# Side-chain changes in a nanobody against a bacterial polyketide cyclase family protein

The starting design is a 112-residue nanobody that sits against strands, loops and a helix of its target, a bacterial protein of the polyketide cyclase / dehydrase and lipid transport family.

Target: MSQSIFAQKSYDYIKYIDEVKGKRTVYTEIDINASPDAVKKIFLEFDQWFKWCKVFPKIEILSGDINDIASKPKLDLTLDFGRKNDPQKAPVNPIITVNSKKVFVWGVYNGILIKAEHVFVFEPTNEGKGTRLIHYETMKGMLSPFLMTNKVKANMAEHYNIMNQDLKNFCENRNQ

Starting design: EVQLVESGGGLVQAGGSLRLSCVASGISISGLIIAWYRQPPGNERDWVATIVDDKVLYADSVKGRFTVSRDNAKNTLYLQMNSLEPEDTATYYCWDVLRGIWGQGTLVTVSS

Predicted starting complex, target first:
Amino acid sequence: MSQSIFAQKSYDYIKYIDEVKGKRTVYTEIDINASPDAVKKIFLEFDQWFKWCKVFPKIEILSGDINDIASKPKLDLTLDFGRKNDPQKAPVNPIITVNSKKVFVWGVYNGILIKAEHVFVFEPTNEGKGTRLIHYETMKGMLSPFLMTNKVKANMAEHYNIMNQDLKNFCENRNQ
Amino acid sequence: EVQLVESGGGLVQAGGSLRLSCVASGISISGLIIAWYRQPPGNERDWVATIVDDKVLYADSVKGRFTVSRDNAKNTLYLQMNSLEPEDTATYYCWDVLRGIWGQGTLVTVSS
């Protein structure tokens, strides 16, 4: 019974990561010296992101309730990779599909054309005093080869590592 | 506010042609990923075509008959429909893939 519970947790975590180990995935991680609850609280303060997050200079809730996933909460995101003519500077409007204790996901979902998921996992470390932030994005569907090329993947990884470091710095300065 | 408005629908004979327009406002059509969908009467919306960068993907059912083009000066995307068949009868929508915005739709009726 207890092994069954652990196997289910491990399966869900491994299955989720294994499902995104496809061709169009960007994976990053970082260790943060703050508890998962502290990190996620700061993460969910979208109106404060301009203070720390260079990669997403604008993030707002357009509609729905972030605490009610059935309401299909929709975001207004602006991405800034610092490139001239970066098509990601235009707003994108994903929906939030997961907001649990350890996991936050937003994505763009449109039938056979695209399933793009941007995933944040807040894993406890150091007996709950620290967090391993797992941060990845995956794309599937007919549009994925056009949106997540090898060149774009490299650029995304660089910028997502910057975001991870920015969040780490902000959480650790505030937690101290 | 970003909006998409379709126009150009109407009644046309089988074998005929029609050009639909999708006009964007509040955002430049240049660089957008726009899909055309259609909803036949009493059915779900079916994918028709998508423009991404300078490339267009088409559903098999319309390939060779339909053509998508863009006029950045008019902030407009076009769907040129040739060799129309009665099964092409539907309300046609344009859809901003990344923003999740639909137009109101324009009805195309193809008579035999």

The nanobody's CDR2 covers target Met142, Leu143 and Phe146, with CDR1 beside target Leu147. Framework Tyr37 and Trp47 meet target Leu113, while CDR3 follows target Ala90 to Asn93 and reaches target Asn110.

Every structure and every effect on binding described here is computed, not measured. Numbering runs sequentially along each chain, and residues belong to the nanobody unless marked as the target's.

## Leucine 57 to tyrosine

Leu57 in CDR2 rests against target Met142 and Phe146. What does tyrosine do here?

Result: The variant ranks far lower than the start. It cannot be placed reliably on the target, so crowding by the larger ring is only a guess.

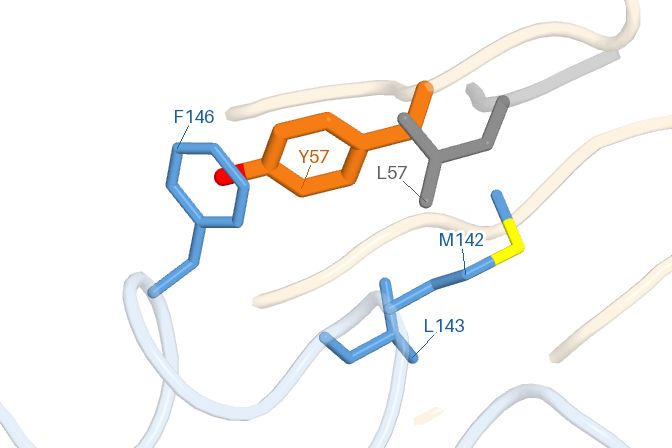
Leucine 57 to tyrosine beside target Met142, Leu143 and Phe146, with the old side chain gray, the new one orange and target residues blue. Here and below, any dashes link polar atoms that lie close in one sampled model; some don't hold up in repeat predictions, and the text doesn't count them.

## Leucine 57 to glycine

What if glycine removes the side chain that meets target Met142 and Phe146?

Result: The predicted effect is negative, and the pose is uncertain. With both larger and smaller replacements losing, leucine's size probably suits this nonpolar patch.

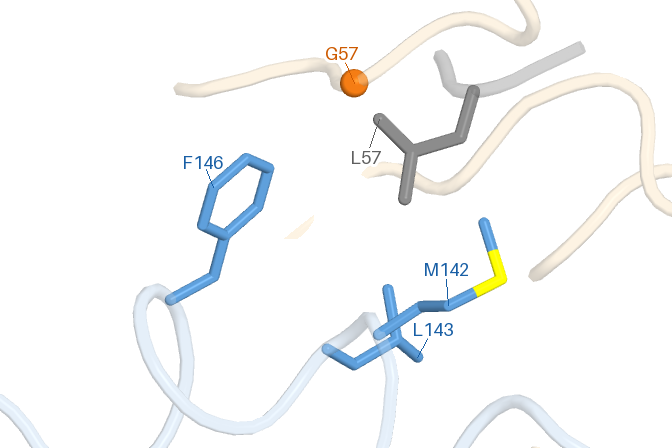
Leucine 57 to glycine, with target Met142, Leu143 and Phe146.

## Valine 52 to leucine, arginine 99 to histidine

Val52 touches target Phe146, while Arg99 contacts target Ala90 and hydrogen-bonds to the backbone of target Pro91. How do leucine and histidine compare?

Result: The pair is expected to reduce affinity. No dependable pose emerges, and neither change can be blamed alone.

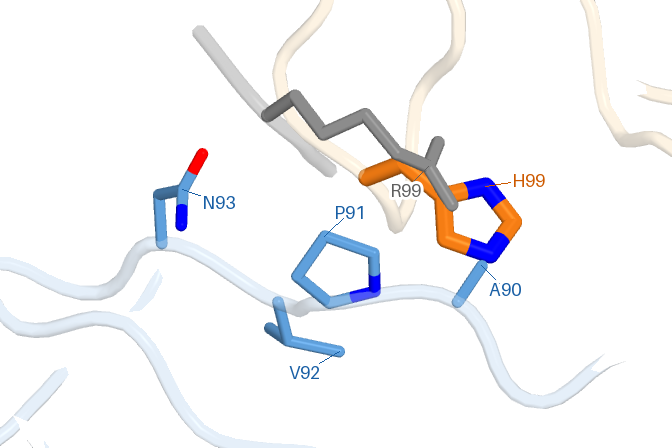
Arginine 99 to histidine beside target Ala90 to Asn93.

## Alanine 35 to histidine, leucine 98 to phenylalanine, arginine 99 to tyrosine

Ala35 grazes target Leu113, Leu98 meets target Val92 and Asn93, and Arg99 meets target Ala90 and Pro91. What happens with rings at all three positions?

Result: This variant ranks far lower, so the start remains the best design so far. Its placement is too uncertain for contacts to explain why.

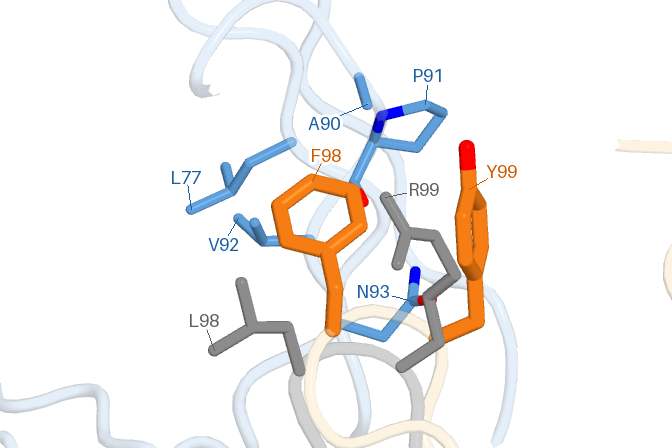
Leucine 98 to phenylalanine and arginine 99 to tyrosine, overlaid on the earlier pose near target Leu77 and Ala90 to Asn93.

## Leucine 98 to tryptophan

Leu98 in CDR3 lies against target Val92 and shares a backbone hydrogen bond with target Asn93. What follows from tryptophan alone?

Result: The change is predicted to improve binding greatly and is carried forward. Trp98 keeps both contacts and reaches target Val108, Ile114, Ala116 and Leu147. Its broad indole ring probably fills a hydrophobic pocket that leucine leaves partly empty. Elsewhere, Ile27 meets target Ala90, and the Arg99 backbone hydrogen-bonds to target Lys74.

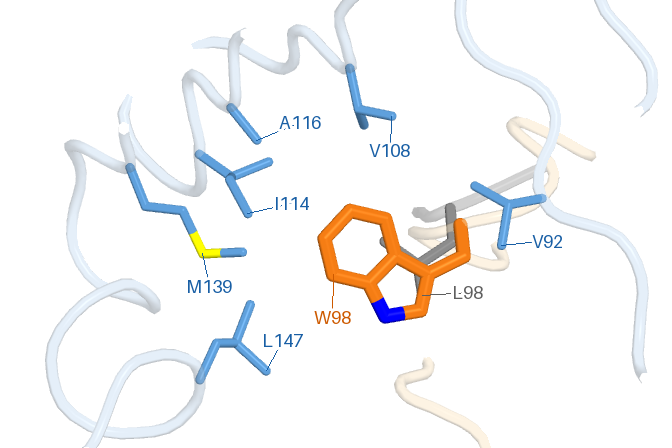
Leucine 98 to tryptophan among target Val92, Val108, Ile114, Ala116, Met139 and Leu147.

## Threonine 50 to aspartate, leucine 57 to alanine, glycine 100 to valine

Thr50 contacts target Leu143, Leu57 contacts target Phe146, and Gly100 brushes target Lys74. How does the design fare with aspartate, alanine and valine?

Result: It ranks far lower than the best design so far, with no reliable pose. A charge beside nonpolar residues and a shortened side chain at 57 are plausible costs, though neither is isolated.

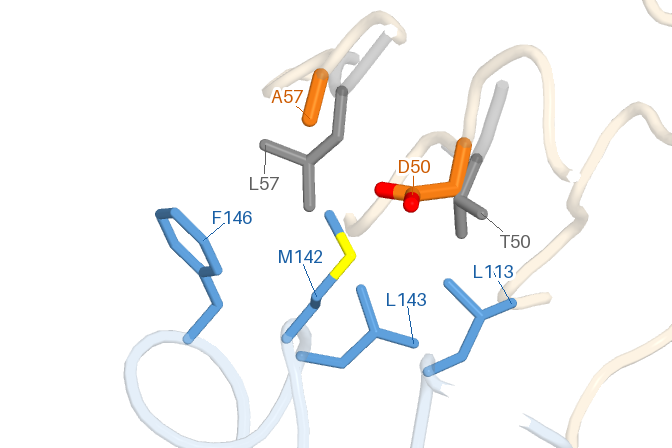
Threonine 50 to aspartate and leucine 57 to alanine near target Leu113, Met142, Leu143 and Phe146.

## Arginine 99 to phenylalanine

Arg99 now lies along target Pro91 and Asn93, with hydrogen bonds to target Lys74 and Pro91. What does phenylalanine do in its place?

Result: The predicted effect is strongly negative, and the pose is unresolved. A rigid, nonpolar ring may be a poor substitute for arginine's flexible, polar reach.

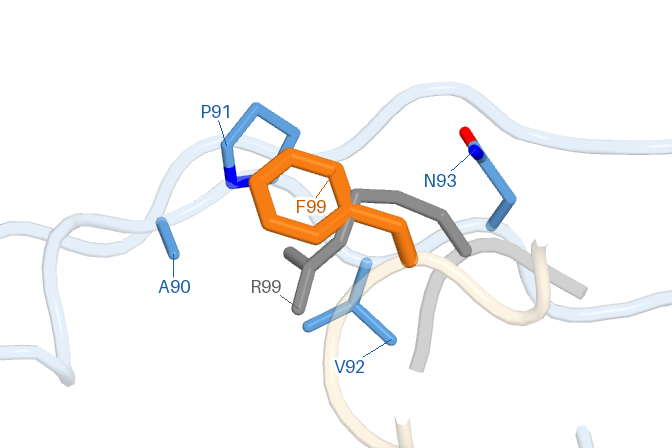
Arginine 99 to phenylalanine beside target Ala90 to Asn93.

## Arginine 99 to tyrosine

And if tyrosine, a ring with a hydroxyl, replaces that arginine against target Lys74, Pro91 and Asn93?

Result: This too is expected to reduce affinity sharply. Tyr99 retains only the contact with target Pro91, without either hydrogen bond, and Ile27 leaves target Ala90. The hydroxyl apparently cannot make up for arginine.

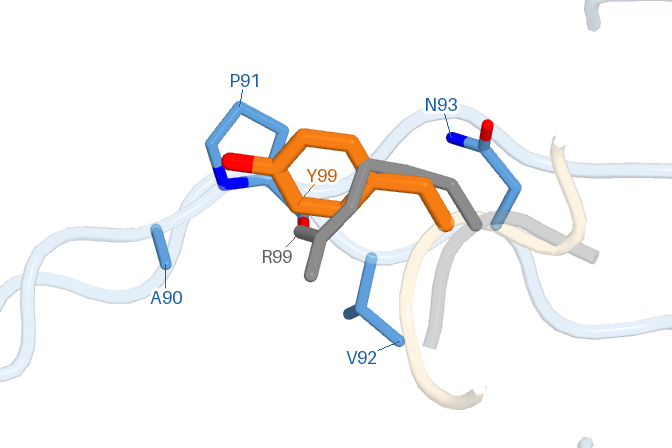
Arginine 99 to tyrosine beside target Ala90 to Asn93.

## Glycine 31 to asparagine, isoleucine 33 to leucine, tryptophan 95 to histidine

Gly31 has no steady partner, Ile33 touches target Leu147, and Trp95 leans on target Asn110. What comes of asparagine, leucine and histidine?

Result: Together they are expected to enhance affinity, and all are kept. Asn31 meets target Gln88, Leu33 adds target Leu143, and both His95 and the Val97 backbone hydrogen-bond to target Asn110. Tyr37 gives up its bond to that residue, as does Arg99 with target Lys74. A smaller, polar ring may suit the asparagine's amide better, but the credit cannot be divided.

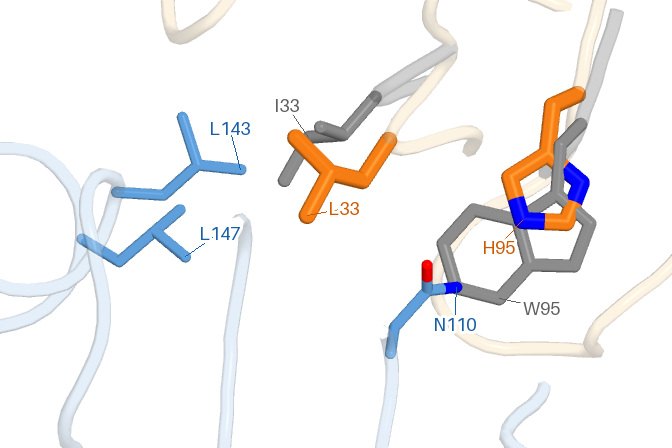
Isoleucine 33 to leucine and tryptophan 95 to histidine, with target Asn110, Leu143 and Leu147.

## Isoleucine 27 to valine, serine 30 to histidine, threonine 50 to tyrosine

Ile27 now touches target Pro91, Ser30 has no lasting contact, and Thr50 meets target Leu143. Where do valine, histidine and tyrosine leave the design?

Result: It ranks far lower. Tyr50 adds target Leu113 and Met142, but Val27 loses target Pro91, Lys55 loses target Phe146, and His30 finds no partner. The bulky tyrosine may displace CDR2, although the loss at 27 could also matter.

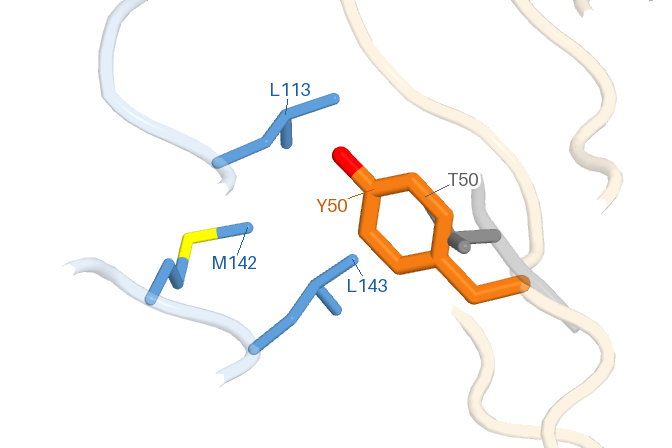
Threonine 50 to tyrosine beside target Leu113, Met142 and Leu143.

## Isoleucine 27 to proline, aspartate 53 to asparagine

Ile27 contacts target Pro91, while Asp53 holds nothing steadily. What do proline and asparagine do?

Result: The predicted effect is positive, making this the best design so far. Pro27 keeps its contact, and Asn53 hydrogen-bonds to the backbone of target Phe146. Trp98 gains packing against target Ala116, and Arg99 against target Val92. Asparagine can donate a hydrogen bond where aspartate cannot, and proline may stiffen CDR1; either could contribute.

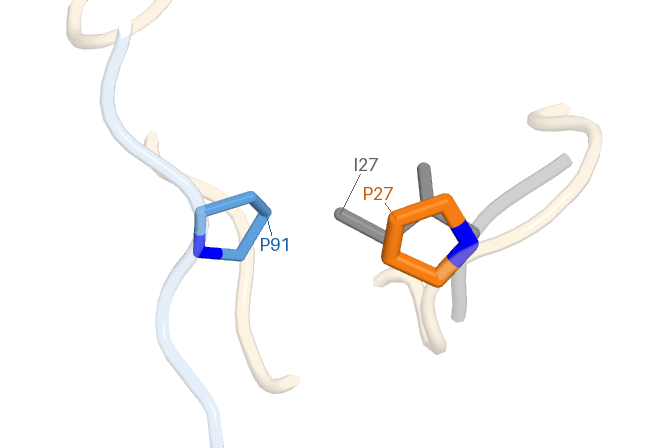
Isoleucine 27 to proline beside target Pro91.

## Valine 97 to phenylalanine

Val97 sits against target Asn110 and hydrogen-bonds to it through its own backbone. How does phenylalanine compare?

Result: It is predicted to impair binding severely. Phe97 trades target Asn110 for target Leu113, Ile114 and Leu143. Tyr37 regains its bond to target Asn110 but leaves target Leu113, and Trp98 loses target Ala116. The ring seems to win its hydrophobic contacts at its neighbors' expense.

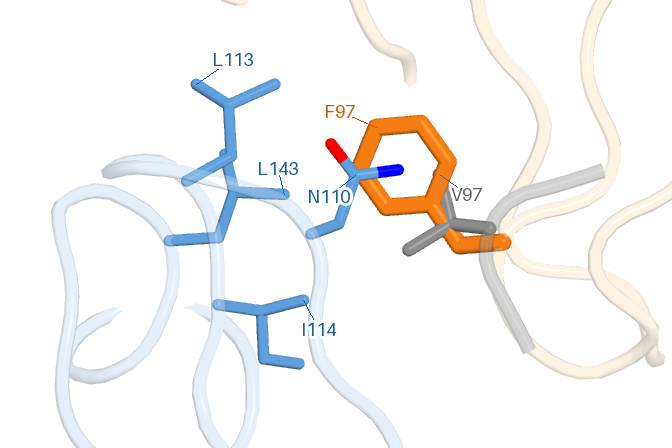
Valine 97 to phenylalanine among target Asn110, Leu113, Ile114 and Leu143.

## Alanine 35 to arginine, arginine 99 to proline

Ala35 skims target Leu113, and Arg99 runs along target Pro91, Val92 and Asn93. What if they become arginine and proline?

Result: The variant ranks far lower and has no trustworthy pose. Arg35 might bury a charge, or Pro99 might distort CDR3.

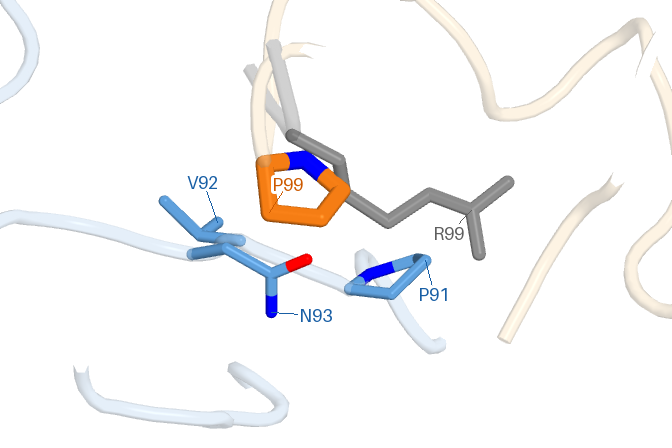
Arginine 99 to proline, overlaid on the earlier pose beside target Pro91, Val92 and Asn93.

## Proline 27 to asparagine, serine 28 to alanine, valine 56 to isoleucine

Pro27 touches target Pro91, whereas Ser28 and Val56 lack steady contacts. What is the effect of asparagine, alanine and isoleucine?

Result: Predicted binding is essentially unchanged, and the changes are not kept. Asn27 only grazes target Pro91, and the other two stay unengaged, suggesting some tolerance at the interface's edge.

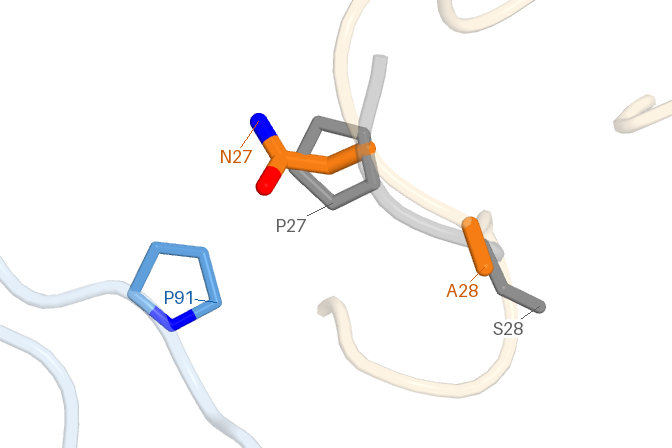
Proline 27 to asparagine and serine 28 to alanine, with target Pro91.

## Leucine 33 to phenylalanine, histidine 95 to tyrosine

Leu33 contacts target Leu143 and Leu147, and His95 hydrogen-bonds to target Asn110. How do phenylalanine and tyrosine fare?

Result: They are expected to reduce affinity greatly. Both keep those partners, and Tyr37 again bonds to target Asn110, but the Val97 backbone no longer does. The added bulk may shift CDR3, though neither change is tested alone.

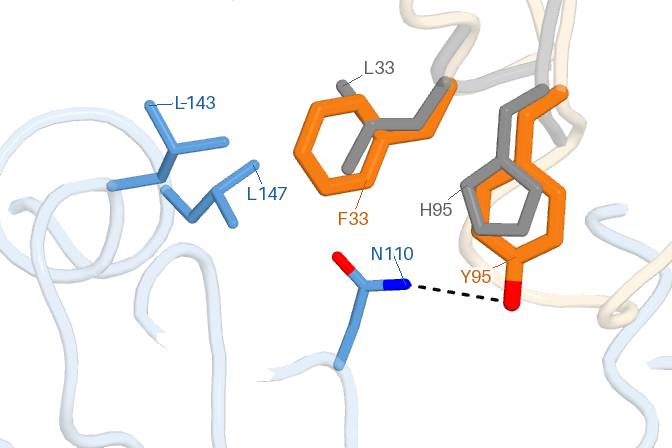
Leucine 33 to phenylalanine and histidine 95 to tyrosine, with target Asn110, Leu143 and Leu147.

## What this target wants

The best design overall ranks far higher than the start and has a confidently predicted interface. Its new residues are Pro27, Asn31, Leu33, Asn53, His95 and Trp98.

Final design: EVQLVESGGGLVQAGGSLRLSCVASGPSISNLLIAWYRQPPGNERDWVATIVNDKVLYADSVKGRFTVSRDNAKNTLYLQMNSLEPEDTATYYCHDVWRGIWGQGTLVTVSS

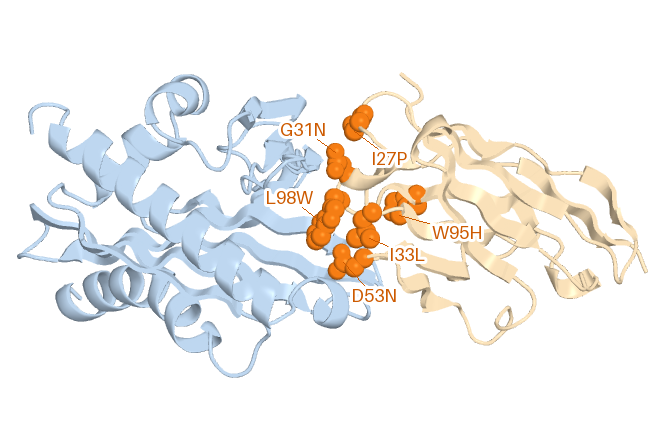
The final complex, with the target pale blue, the nanobody pale orange and the changed side chains as orange spheres.

The predictions most clearly favor tryptophan at 98, set among target Val92, Val108, Ile114, Ala116, Met139 and Leu147. Beside it they favor flexible arginine at 99, and compact His95 and Val97 hydrogen-bonding to target Asn110.

Over target Leu143, Phe146 and Leu147, they favor modest, largely nonpolar side chains at 33, 50, 52 and 57, with a neutral amide at 53 reaching the target's backbone. Framework Tyr37 and Trp47 cover target Leu113, though neither is varied.

They disfavor rings at 57, 97 and 99 and glycine at 57. Less certainly, because those changes come in combinations, they disfavor charge or bulk at 35 and 50. Extra size appears useful where the target has room for it and the neighboring contacts survive.